# Mutating a minibinder against bacteriochlorophyll 4-vinyl reductase

Target, bacteriochlorophyll 4-vinyl reductase from Alphaproteobacteria (possibly a single domain): MYANEALAPRDVTVVAAPPTGRIGPNAVTRMAEALTAHGGSGLTASIFAHAGLARYLATPPEAMVDETEVARLHLTVAARLQRHDGVAVARDAGRRTADYLLARRIPRAAQWLLRQLPRRTAAGIMARAIAGHAWTFAGSGRFNHVFDPADRRTLWLNIIDSPLCRDPEMPAPACDYFAATFEGVFGAILGPTTRVVEIECSASGAPACRFRVRW

Starting binder, 65 residues: MDPNPSDFEVIMYALKQKGIEPDSLEGQIQQLEYWIARFEAEGQDPRDIEALKAALARVEAKARQ

The predicted pose of the binder on its target:
């Protein structure tokens, strides 16, 4: 286990929220947008109907969503689209989620200040802010982050026991969704060379979903 | 209404209570002071703390002009 779990900011300024079993509405609503952009509203309706979530098209979720519903949606996308298309849709949904966060949840003044700092320092600040809200995307899973011990331009993001990656026999478009979301958020702060790639996935038997951020 | 506000929310709330515009020089100073205090409390890499202090010094110099 990484020493990062000892770095949780519980005893500094933030009390860790208890696991909720729920995930924020972006994972549903931005997926619907990405599906519609890819193949039109008919595709979106078909996917949501197969996931048993048609009600979320009529009335988009405004509150936290049961993580099992979010997982079912993302798995349905992977199962019903060809692999290339499923990956592209998941990544588009992730980019849309990052855009939402940058527009609505991260203050512009904070973004501007972070862009003035050395990239490693800004990455550390952003990682801490994300960790304080991990309950919105990790559901009943956990999140931590650690700088690479040998490469000062690499940050690791880990989602442990991700509810979206618990099916070991399915491709995990949720991993592409998260990778693109992290890339969008970190890229806006660290610059256009920033890449986020998932190196290990718990759906493939690894102990966690591990994402490598490089700038 | 968030029971667990992000660092950004904590900072923006504090600035609002003081009547300080976040993108003003004083707003930048207080954001940097928050992060310096946070990194020092966590025992972060001294080089990262010094980078924050250097940024703070530059903004403070501008505010005195």
């Amino acid at each position: 286990m990484y020493a990062n779990e000892a770095l949780a900011p519980r005893d500094v300024t933030v009390v860790a929220a208890p696991p909720t079993g729920r995930i924020g509405p972006n994972a549903v609503t931005r997926m619907a947008e990405a599906l519609t952009a890819h193949g039109g509203s008919g595709l979106t309706a078909s996917i949501f109907a197969h996931a048993g979530l048609a009600r979320y098209l009529a009335t988009p979720p405004e509150a936290m969503v049961d993580e099992t519903e979010v997982a079912r949606l993302h798995l349905t996308v992977a199962a019903r689209l060809q692999r290339h298309d499923g990956v592209a849709v998941a990544r588009d949904a992730g980019r849309r989620t990052a855009d939402y966060l940058l527009a609505r949840r991260i203050p512009r003044a904070a973004q501007w200040l972070l862009r003035q700092l050395p990239r490693r320092t800004a990455a550390g600040i952003m990682a801490r802010a994300i960790a304080g809200h991990a309950w919105t995307f990790a559901g009943s899973g956990r999140f931590n982050h650690v700088f690479d011990p040998a490469d000062r331009r690499t940050l690791w993001l880990n989602i442990i026991d991700s509810p979206l990656c618990r099916d070991p026999e399915m491709p995990a478009p949720a991993c592409d969704y998260f990778a693109a979301t992290f890339e969008g958020v970190f890229g806006a702060i660290l610059g256009p060379t920033t890449r986020v790639v998932e190196i290990e996935c718990s759906a493939s038997g690894a102990p966690a979903c591990r994402f490598r951020v490089r700038w | 209404m968030d029971p667990n506000p992000s660092d950004f929310e904590v900072i923006m709330y504090a600035l609002k209570q003081k009547g300080i515009e976040p993108d003003s020089l004083e707003g930048q100073i207080q954001q940097l002071e928050y992060w310096i205090a946070r990194f020092e409390a966590e025992g972060q890499d001294p080089r990262d703390i010094e980078a924050l202090k250097a940024a703070l010094a530059r903004v403070e110099a501008k505010a005195r002009q």

The site is a largely helical stretch of the target from about Ile106 to Trp135, plus Arg152. It combines nonpolar residues, including Leu113, Leu114 and Ile125, with the positive charges of Arg120, Arg128 and Arg152. The binder meets it with three helices and their adjoining loops.

Every structure and binding outcome here comes from computation, not experiment. Each mutant is built from and compared with the incumbent, the best design so far.

1. Serine goes in place of binder Asp2, glutamine in place of Phe8 and glutamine in place of Leu52. Asp2, in the opening loop, grazes target His133 and Trp135. Phe8, in helix 1, lies against target Ile106, Pro107, Ala110, Leu114, Ile125, Met126 and Ala129, while Leu52, in helix 3, rests on target Leu117 and Thr121. Do these replacements impair binding?

Prediction: Yes, severely, and the starting design remains the incumbent. No reliable bound arrangement emerges. Putting polar amides against two largely nonpolar patches is the likely cause, though the replacements are not separated.

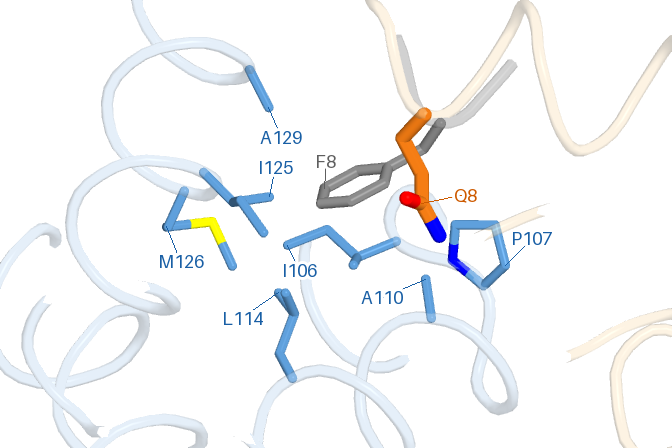
Glutamine in place of Phe8, overlaid on the earlier pose near target Ile106, Leu114 and Met126, with the old side chain gray, the new one orange and target residues blue. Here and below, any dashes link polar atoms that lie close in one sampled model; a bond that most other predictions lack is treated as absent in the text.

2. Glutamate goes in place of binder Arg47, a helix 3 residue that lies against target Arg152. Keep, cut or indifferent?

Prediction: Keep; modelled binding improves, and this mutant becomes the incumbent. Glu47 forms a salt bridge with Arg152, and binder Asp48 gains a hydrogen bond to target Thr121. Relieving the repulsion between two arginines probably helps.

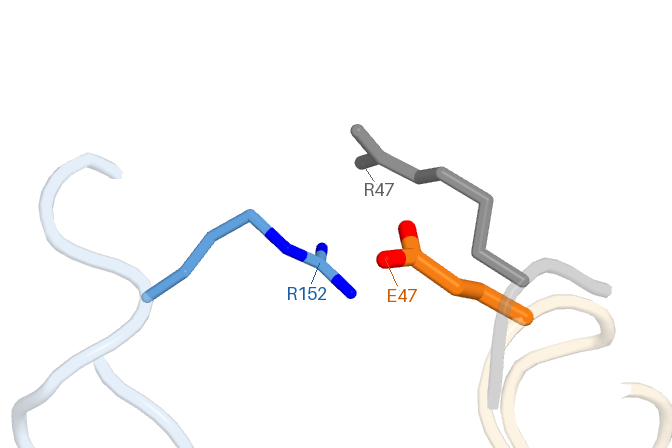
Glutamate in place of Arg47, with target Arg152.

3. In binder helix 2, isoleucine goes in place of Gln28, which touches target Trp112, and tryptophan in place of Arg38, which lies against target Arg128. What happens to affinity?

Prediction: Computed affinity falls sharply, so neither is kept. Ile28 reaches Trp112 and target Leu113, and Trp38 lies on Arg128, but the binder shifts and its Glu42 stops packing against Arg128. The contacts do not clearly explain so large a loss.

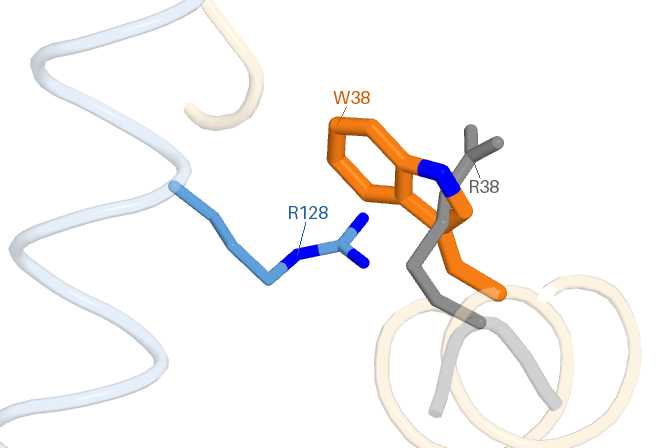
Tryptophan in place of Arg38, with target Arg128.

4. Leucine goes in place of binder Asp2, valine in place of Met12 and glutamine in place of Asp45. Asp2 is peripheral, Met12 in helix 1 rests on target Pro107, and Asp45, in the loop before helix 3, forms salt bridges with target Arg120 and Arg152. Is this a stronger binder than the incumbent, or a weaker one?

Prediction: A much weaker one in the model, and the incumbent stays. The binder shifts, with Leu2 meeting target Arg105 and Val12 still on Pro107. Gln45 offers only a hydrogen bond to Arg120, and binder Asp7 loses its salt bridge to target Arg128. The lost charge pairs plausibly contribute.

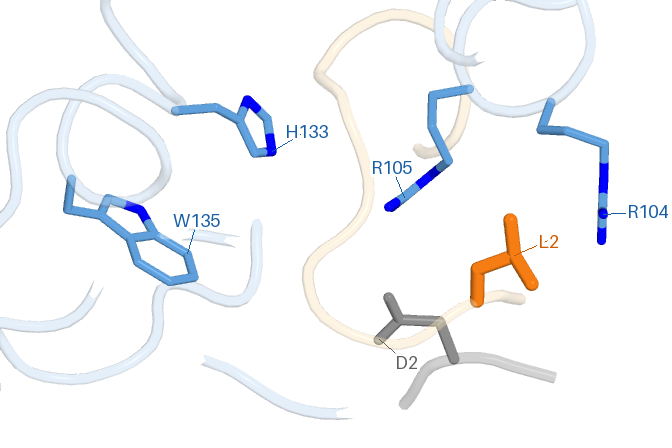
Leucine in place of Asp2, with target Arg104, Arg105, His133 and Trp135.

5. Serine goes in place of binder Asp2, at the edge of the interface, and tryptophan in place of Glu47, the partner of target Arg152. Is this mutant worth synthesizing for tighter binding?

Prediction: Likely so; computed binding improves, and both replacements enter the incumbent. Ser2 makes no lasting contact, while Trp47 lies against target Pro118 and Arg120. A broad ring on proline and arginine may more than repay the lost salt bridge, although serine's share is unknown. Serine at position 2 also looks an unlikely culprit for mutant 1.

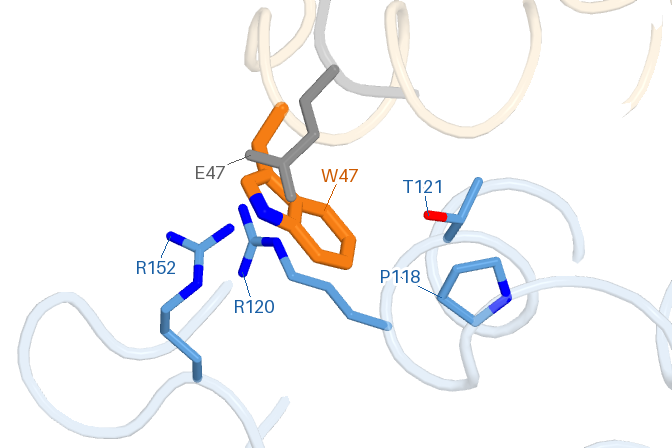
Tryptophan in place of Glu47, with target Pro118, Arg120, Thr121 and Arg152.

6. Aspartate goes in place of binder Pro5, valine in place of Met12 and isoleucine in place of Asp23. The loop residues Pro5 and Asp23 just brush target His133 and Ala109, respectively, and Met12 contacts target Pro107. Is binding impaired?

Prediction: Yes, modelled binding is badly impaired, and all three are dropped. The binder finds no convincing placement. Valine at 12, shared with mutant 4, is shorter than methionine and less suited to a helix, but altered loop shapes could also be responsible.

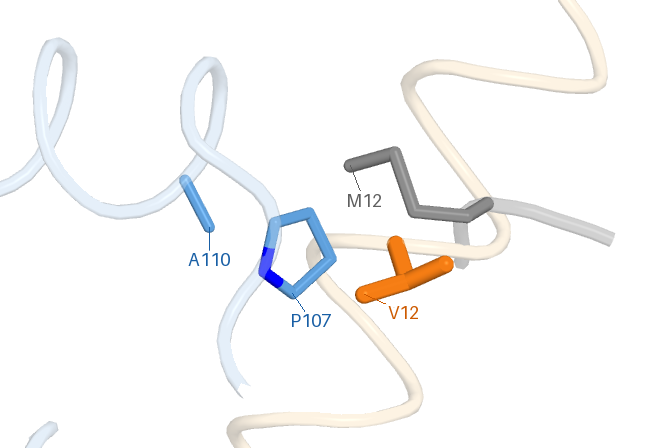
Valine in place of Met12, with target Pro107 and Ala110.

7. Methionine goes in place of binder Gln28, tryptophan in place of Glu33 and valine in place of Ala51. Gln28 now touches target Trp112 and Leu113, Glu33 in helix 2 has no regular target partner, and Ala51 in helix 3 sits against target Pro118. Keep, cut or indifferent?

Prediction: Cut; predicted binding is far worse, with no dependable pose. A branched valine might crowd Pro118, but the cause cannot be assigned among the three.

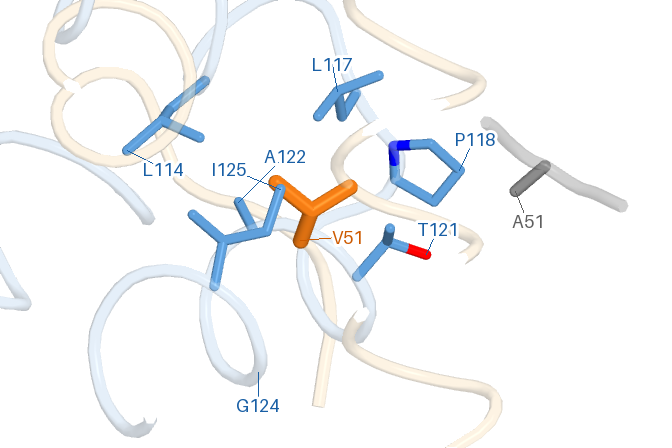
Valine in place of Ala51, overlaid on the earlier pose near target Leu117, Pro118 and Thr121.

8. Asparagine goes in place of binder Ser6, methionine in place of Gln31 and aspartate in place of Glu42. Ser6, in the opening loop, hydrogen-bonds through its backbone to target His133. In helix 2, Gln31 touches target Leu113 and Glu42 forms a salt bridge with target Arg128. What happens to affinity?

Prediction: Computed affinity rises, and all three join the incumbent. Asn6 hydrogen-bonds to the backbone of target Ala129 and nestles against Gly132 and His133. Met31 covers target Ala109, Ala110 and Leu113, a nonpolar surface that should suit it, and Asp42 preserves the salt bridge. Binder Glu9 also gains a hydrogen bond to His133. The credit belongs to the set.

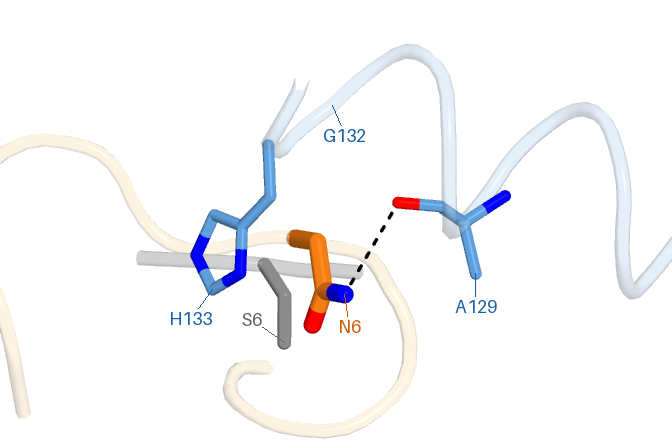
Asparagine in place of Ser6, with target Ala129, Gly132 and His133.

9. Tryptophan goes in place of binder Phe8, on the nonpolar patch around target Ile106 and Met126, and asparagine in place of Asp42, the partner of target Arg128. Is this a stronger binder or a weaker one?

Prediction: A weaker one by the calculation, so the incumbent stands. Trp8 touches the same residues as phenylalanine, while neutral Asn42 hardly reaches Arg128. Binder Asn6 also loses its hold on target Ala129. The missing salt bridge, the bulkier ring or both may be to blame.

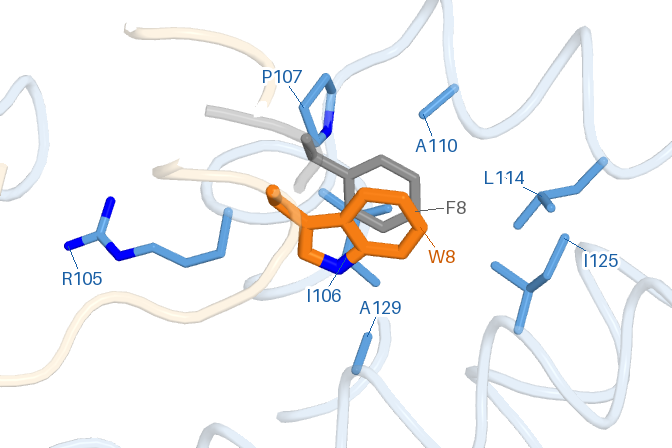
Tryptophan in place of Phe8, with target Ile106, Pro107, Ala110, Leu114 and Ala129.

10. Lysine goes in place of binder Pro22, a loop residue skimming target Ala109, and leucine in place of Phe39, which lies in helix 2 over target Gly124 and Ile125. Is this mutant worth synthesizing?

Prediction: No, it probably binds worse, and neither is kept. Lys22 contacts Ala109, but Leu39 leaves Gly124 and Ile125 for target Arg128, and binder Asn4 loses its contacts. A flat ring may cover the surface exposed at a glycine better than leucine can, though losing the proline could also matter.

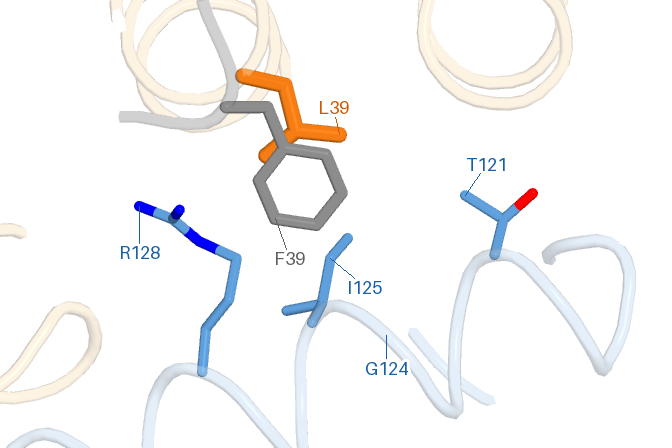
Leucine in place of Phe39, with target Thr121, Gly124, Ile125 and Arg128.

11. Histidine goes in place of binder Gln28, beside target Trp112 and Leu113. Does it impair binding?

Prediction: No; modelled binding is about the same, and the incumbent retains glutamine. His28 touches the same pair, suggesting that either medium-sized polar side chain serves here.

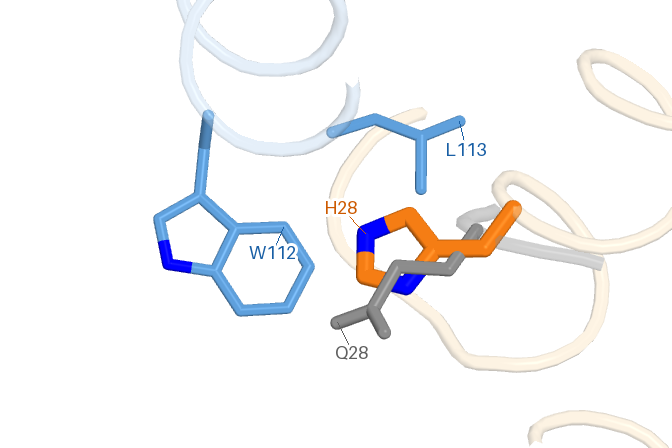
Histidine in place of Gln28, with target Trp112 and Leu113.

12. Aspartate goes in place of binder Asn4, a loop residue that touches target Trp135 and hydrogen-bonds through its backbone to target His133. Keep, cut or indifferent?

Prediction: Indifferent; computed binding is flat, so Asn4 stays. Asp4 makes only glancing contact, while binder Pro3 moves against Trp135. Asn4's contacts appear modest in value or easily replaced.

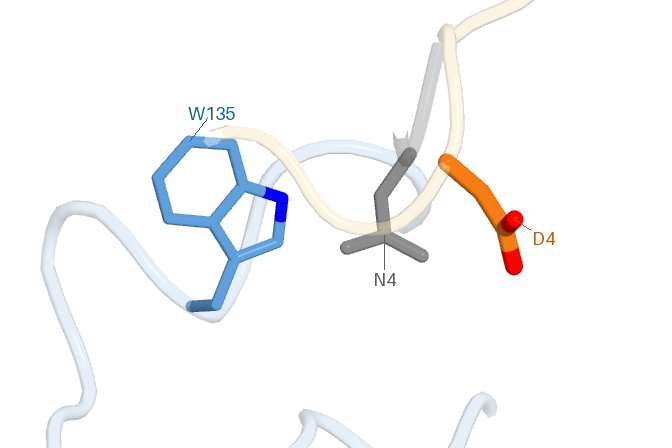
Aspartate in place of Asn4, with target Trp135.

13. Tryptophan goes in place of binder Asp48, which from helix 3 forms a salt bridge with target Arg120 and a hydrogen bond with target Thr121. What happens to affinity?

Prediction: Affinity is expected to fall, and Asp48 is retained. The binder docks differently, with Trp48 on the patch around target Ile106, Leu114 and Met126 that Phe8 had occupied. Losing a polar anchor while adding a rival aromatic ring probably encourages the rearrangement.

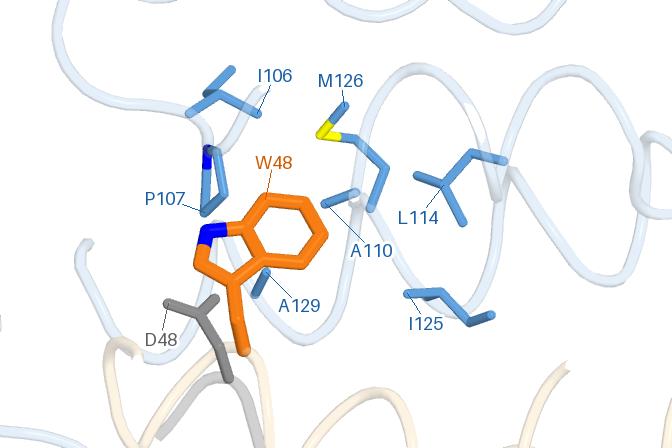
Tryptophan in place of Asp48, with the old binder overlaid on the new pose near target Ile106, Leu114 and Met126.

14. Phenylalanine goes in place of binder Leu32, which contacts target Leu113 from helix 2, and glutamine in place of Leu52, which rests on target Leu117 and Thr121. Is this a stronger binder or a weaker one?

Prediction: A far weaker one in the model, and both are discarded. No credible complex forms. Glutamine at 52 recurs from mutant 1, hinting that the position needs a nonpolar side chain, although Phe32 may also be too bulky.

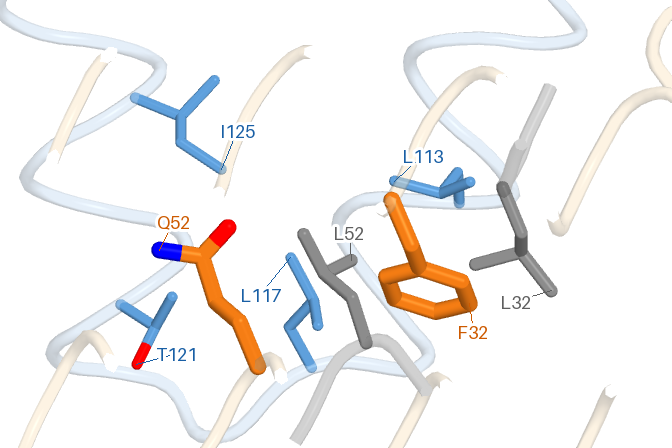
Glutamine in place of Leu52 and phenylalanine in place of Leu32, with target Leu113, Leu117, Thr121 and Ile125.

15. Phenylalanine goes in place of binder Arg38, next to target Arg128, and histidine in place of Leu52, next to target Leu117 and Thr121. Is this mutant worth synthesizing?

Prediction: No; it is expected to bind much worse, and the incumbent holds. Its placement on the target is unresolved. A polar residue at 52 again accompanies a large loss, but so did an aromatic residue at 38 in mutant 3, leaving both under suspicion.

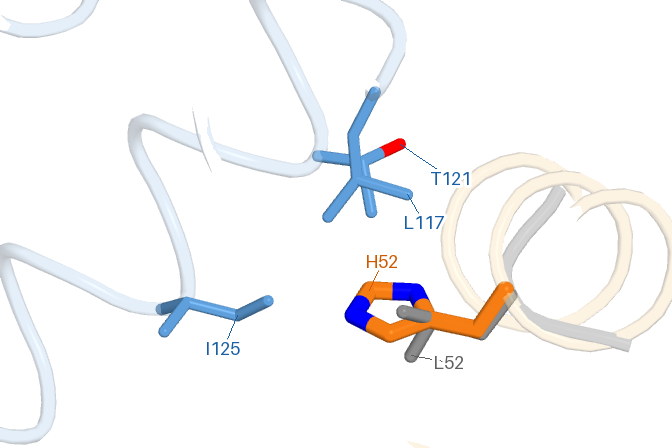
Histidine in place of Leu52, overlaid on the earlier pose near target Leu117, Thr121 and Ile125.

16. Valine goes in place of binder Pro22 and serine in place of Asp23. Both lie in the loop between helices 1 and 2 and only graze target Ala109. Is binding impaired?

Prediction: Yes, computed binding suffers greatly, and neither is kept. Val22 contacts Ala109 and target Trp112, while Ser23 has no steady partner. The binder shifts, breaking the hydrogen bonds from its Asn4 and Asn6 to target His133 and Ala129. The original loop may help position the helices despite touching so little.

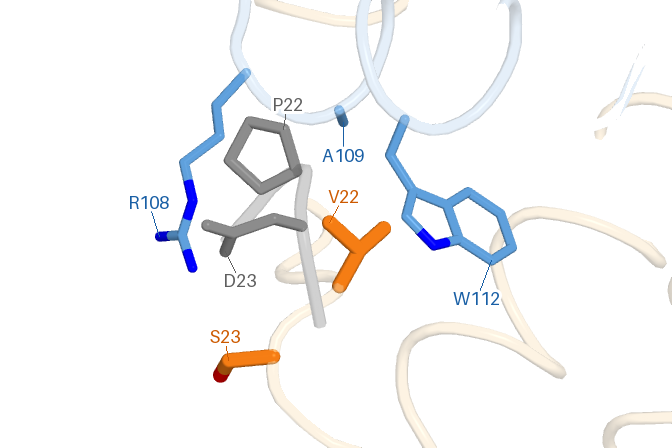
Valine in place of Pro22 and serine in place of Asp23, with the old binder overlaid on the new pose near target Arg108, Ala109 and Trp112.

17. Alanine goes in place of binder Ser2, which at most brushes target His133. Keep, cut or indifferent?

Prediction: Indifferent; modelled binding is essentially unchanged, so serine stays. Ala2 makes no lasting contact. Binder Asn4 loses its backbone hydrogen bond to His133, which again seems dispensable.

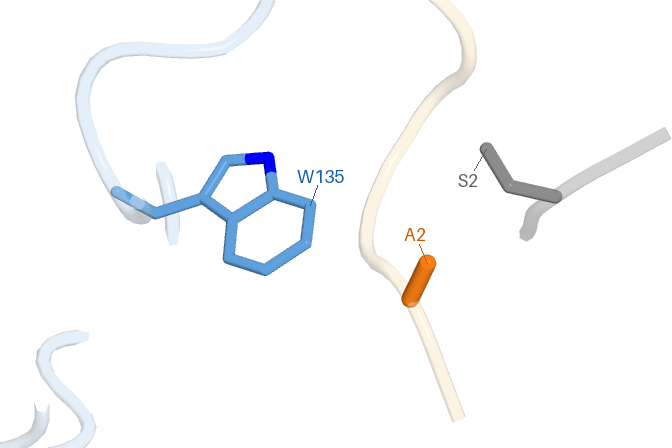
Alanine in place of Ser2, with the old binder overlaid on the new pose near target Trp135.

The best design overall is mutant 8, which carries Ser2, Asn6, Met31, Asp42 and Trp47. Its interface is modelled with confidence, and it is predicted to bind far better than the starting design.

Final binder: MSPNPNDFEVIMYALKQKGIEPDSLEGQIQMLEYWIARFEADGQDPWDIEALKAALARVEAKARQ

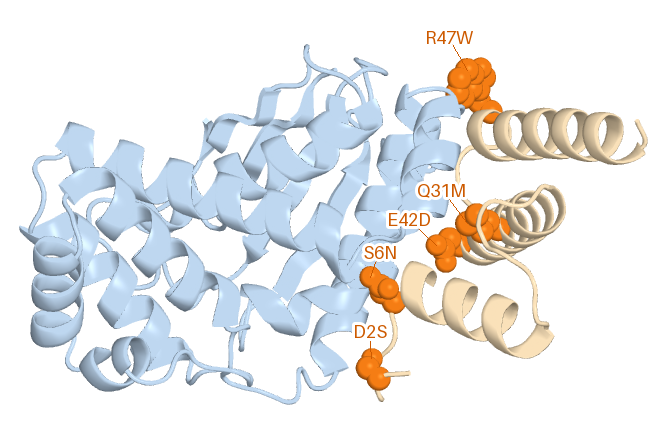
The whole final complex, with the target pale blue, the binder pale orange and side chains that differ from the start as orange spheres.

For this target, the predictions favor a nonpolar center bordered by acidic and hydrogen-bonding groups, although most of the evidence comes from combined replacements. In the center, binder Phe8 fills the target patch around Ile106, Leu114 and Met126, with Met12 on neighboring Pro107. Binder Met31, Leu32 and Trp35 surround target Leu113, the ring of Phe39 covers target Gly124 and Ile125, and Leu52 rests on target Leu117.

At the border, the predictions favor acids at binder positions 7 and 42 for target Arg128, at 45 for Arg120 and Arg152, and at 48 for Arg120. Position 47 does better with glutamate than arginine, and the best design puts tryptophan there against target Pro118 and Arg120. Binder Asn6 and Glu9 supply hydrogen bonds to target Ala129 and His133. Positions 2, 4 and 28 tolerate the conservative replacements tried singly.

The predictions argue against arginine at binder position 47 and tryptophan at 48. Less directly, they discourage polar residues at 8 or 52, neutralizing 42 or 45, valine at 12, aromatic residues at 38, and disturbing Pro22 and Asp23.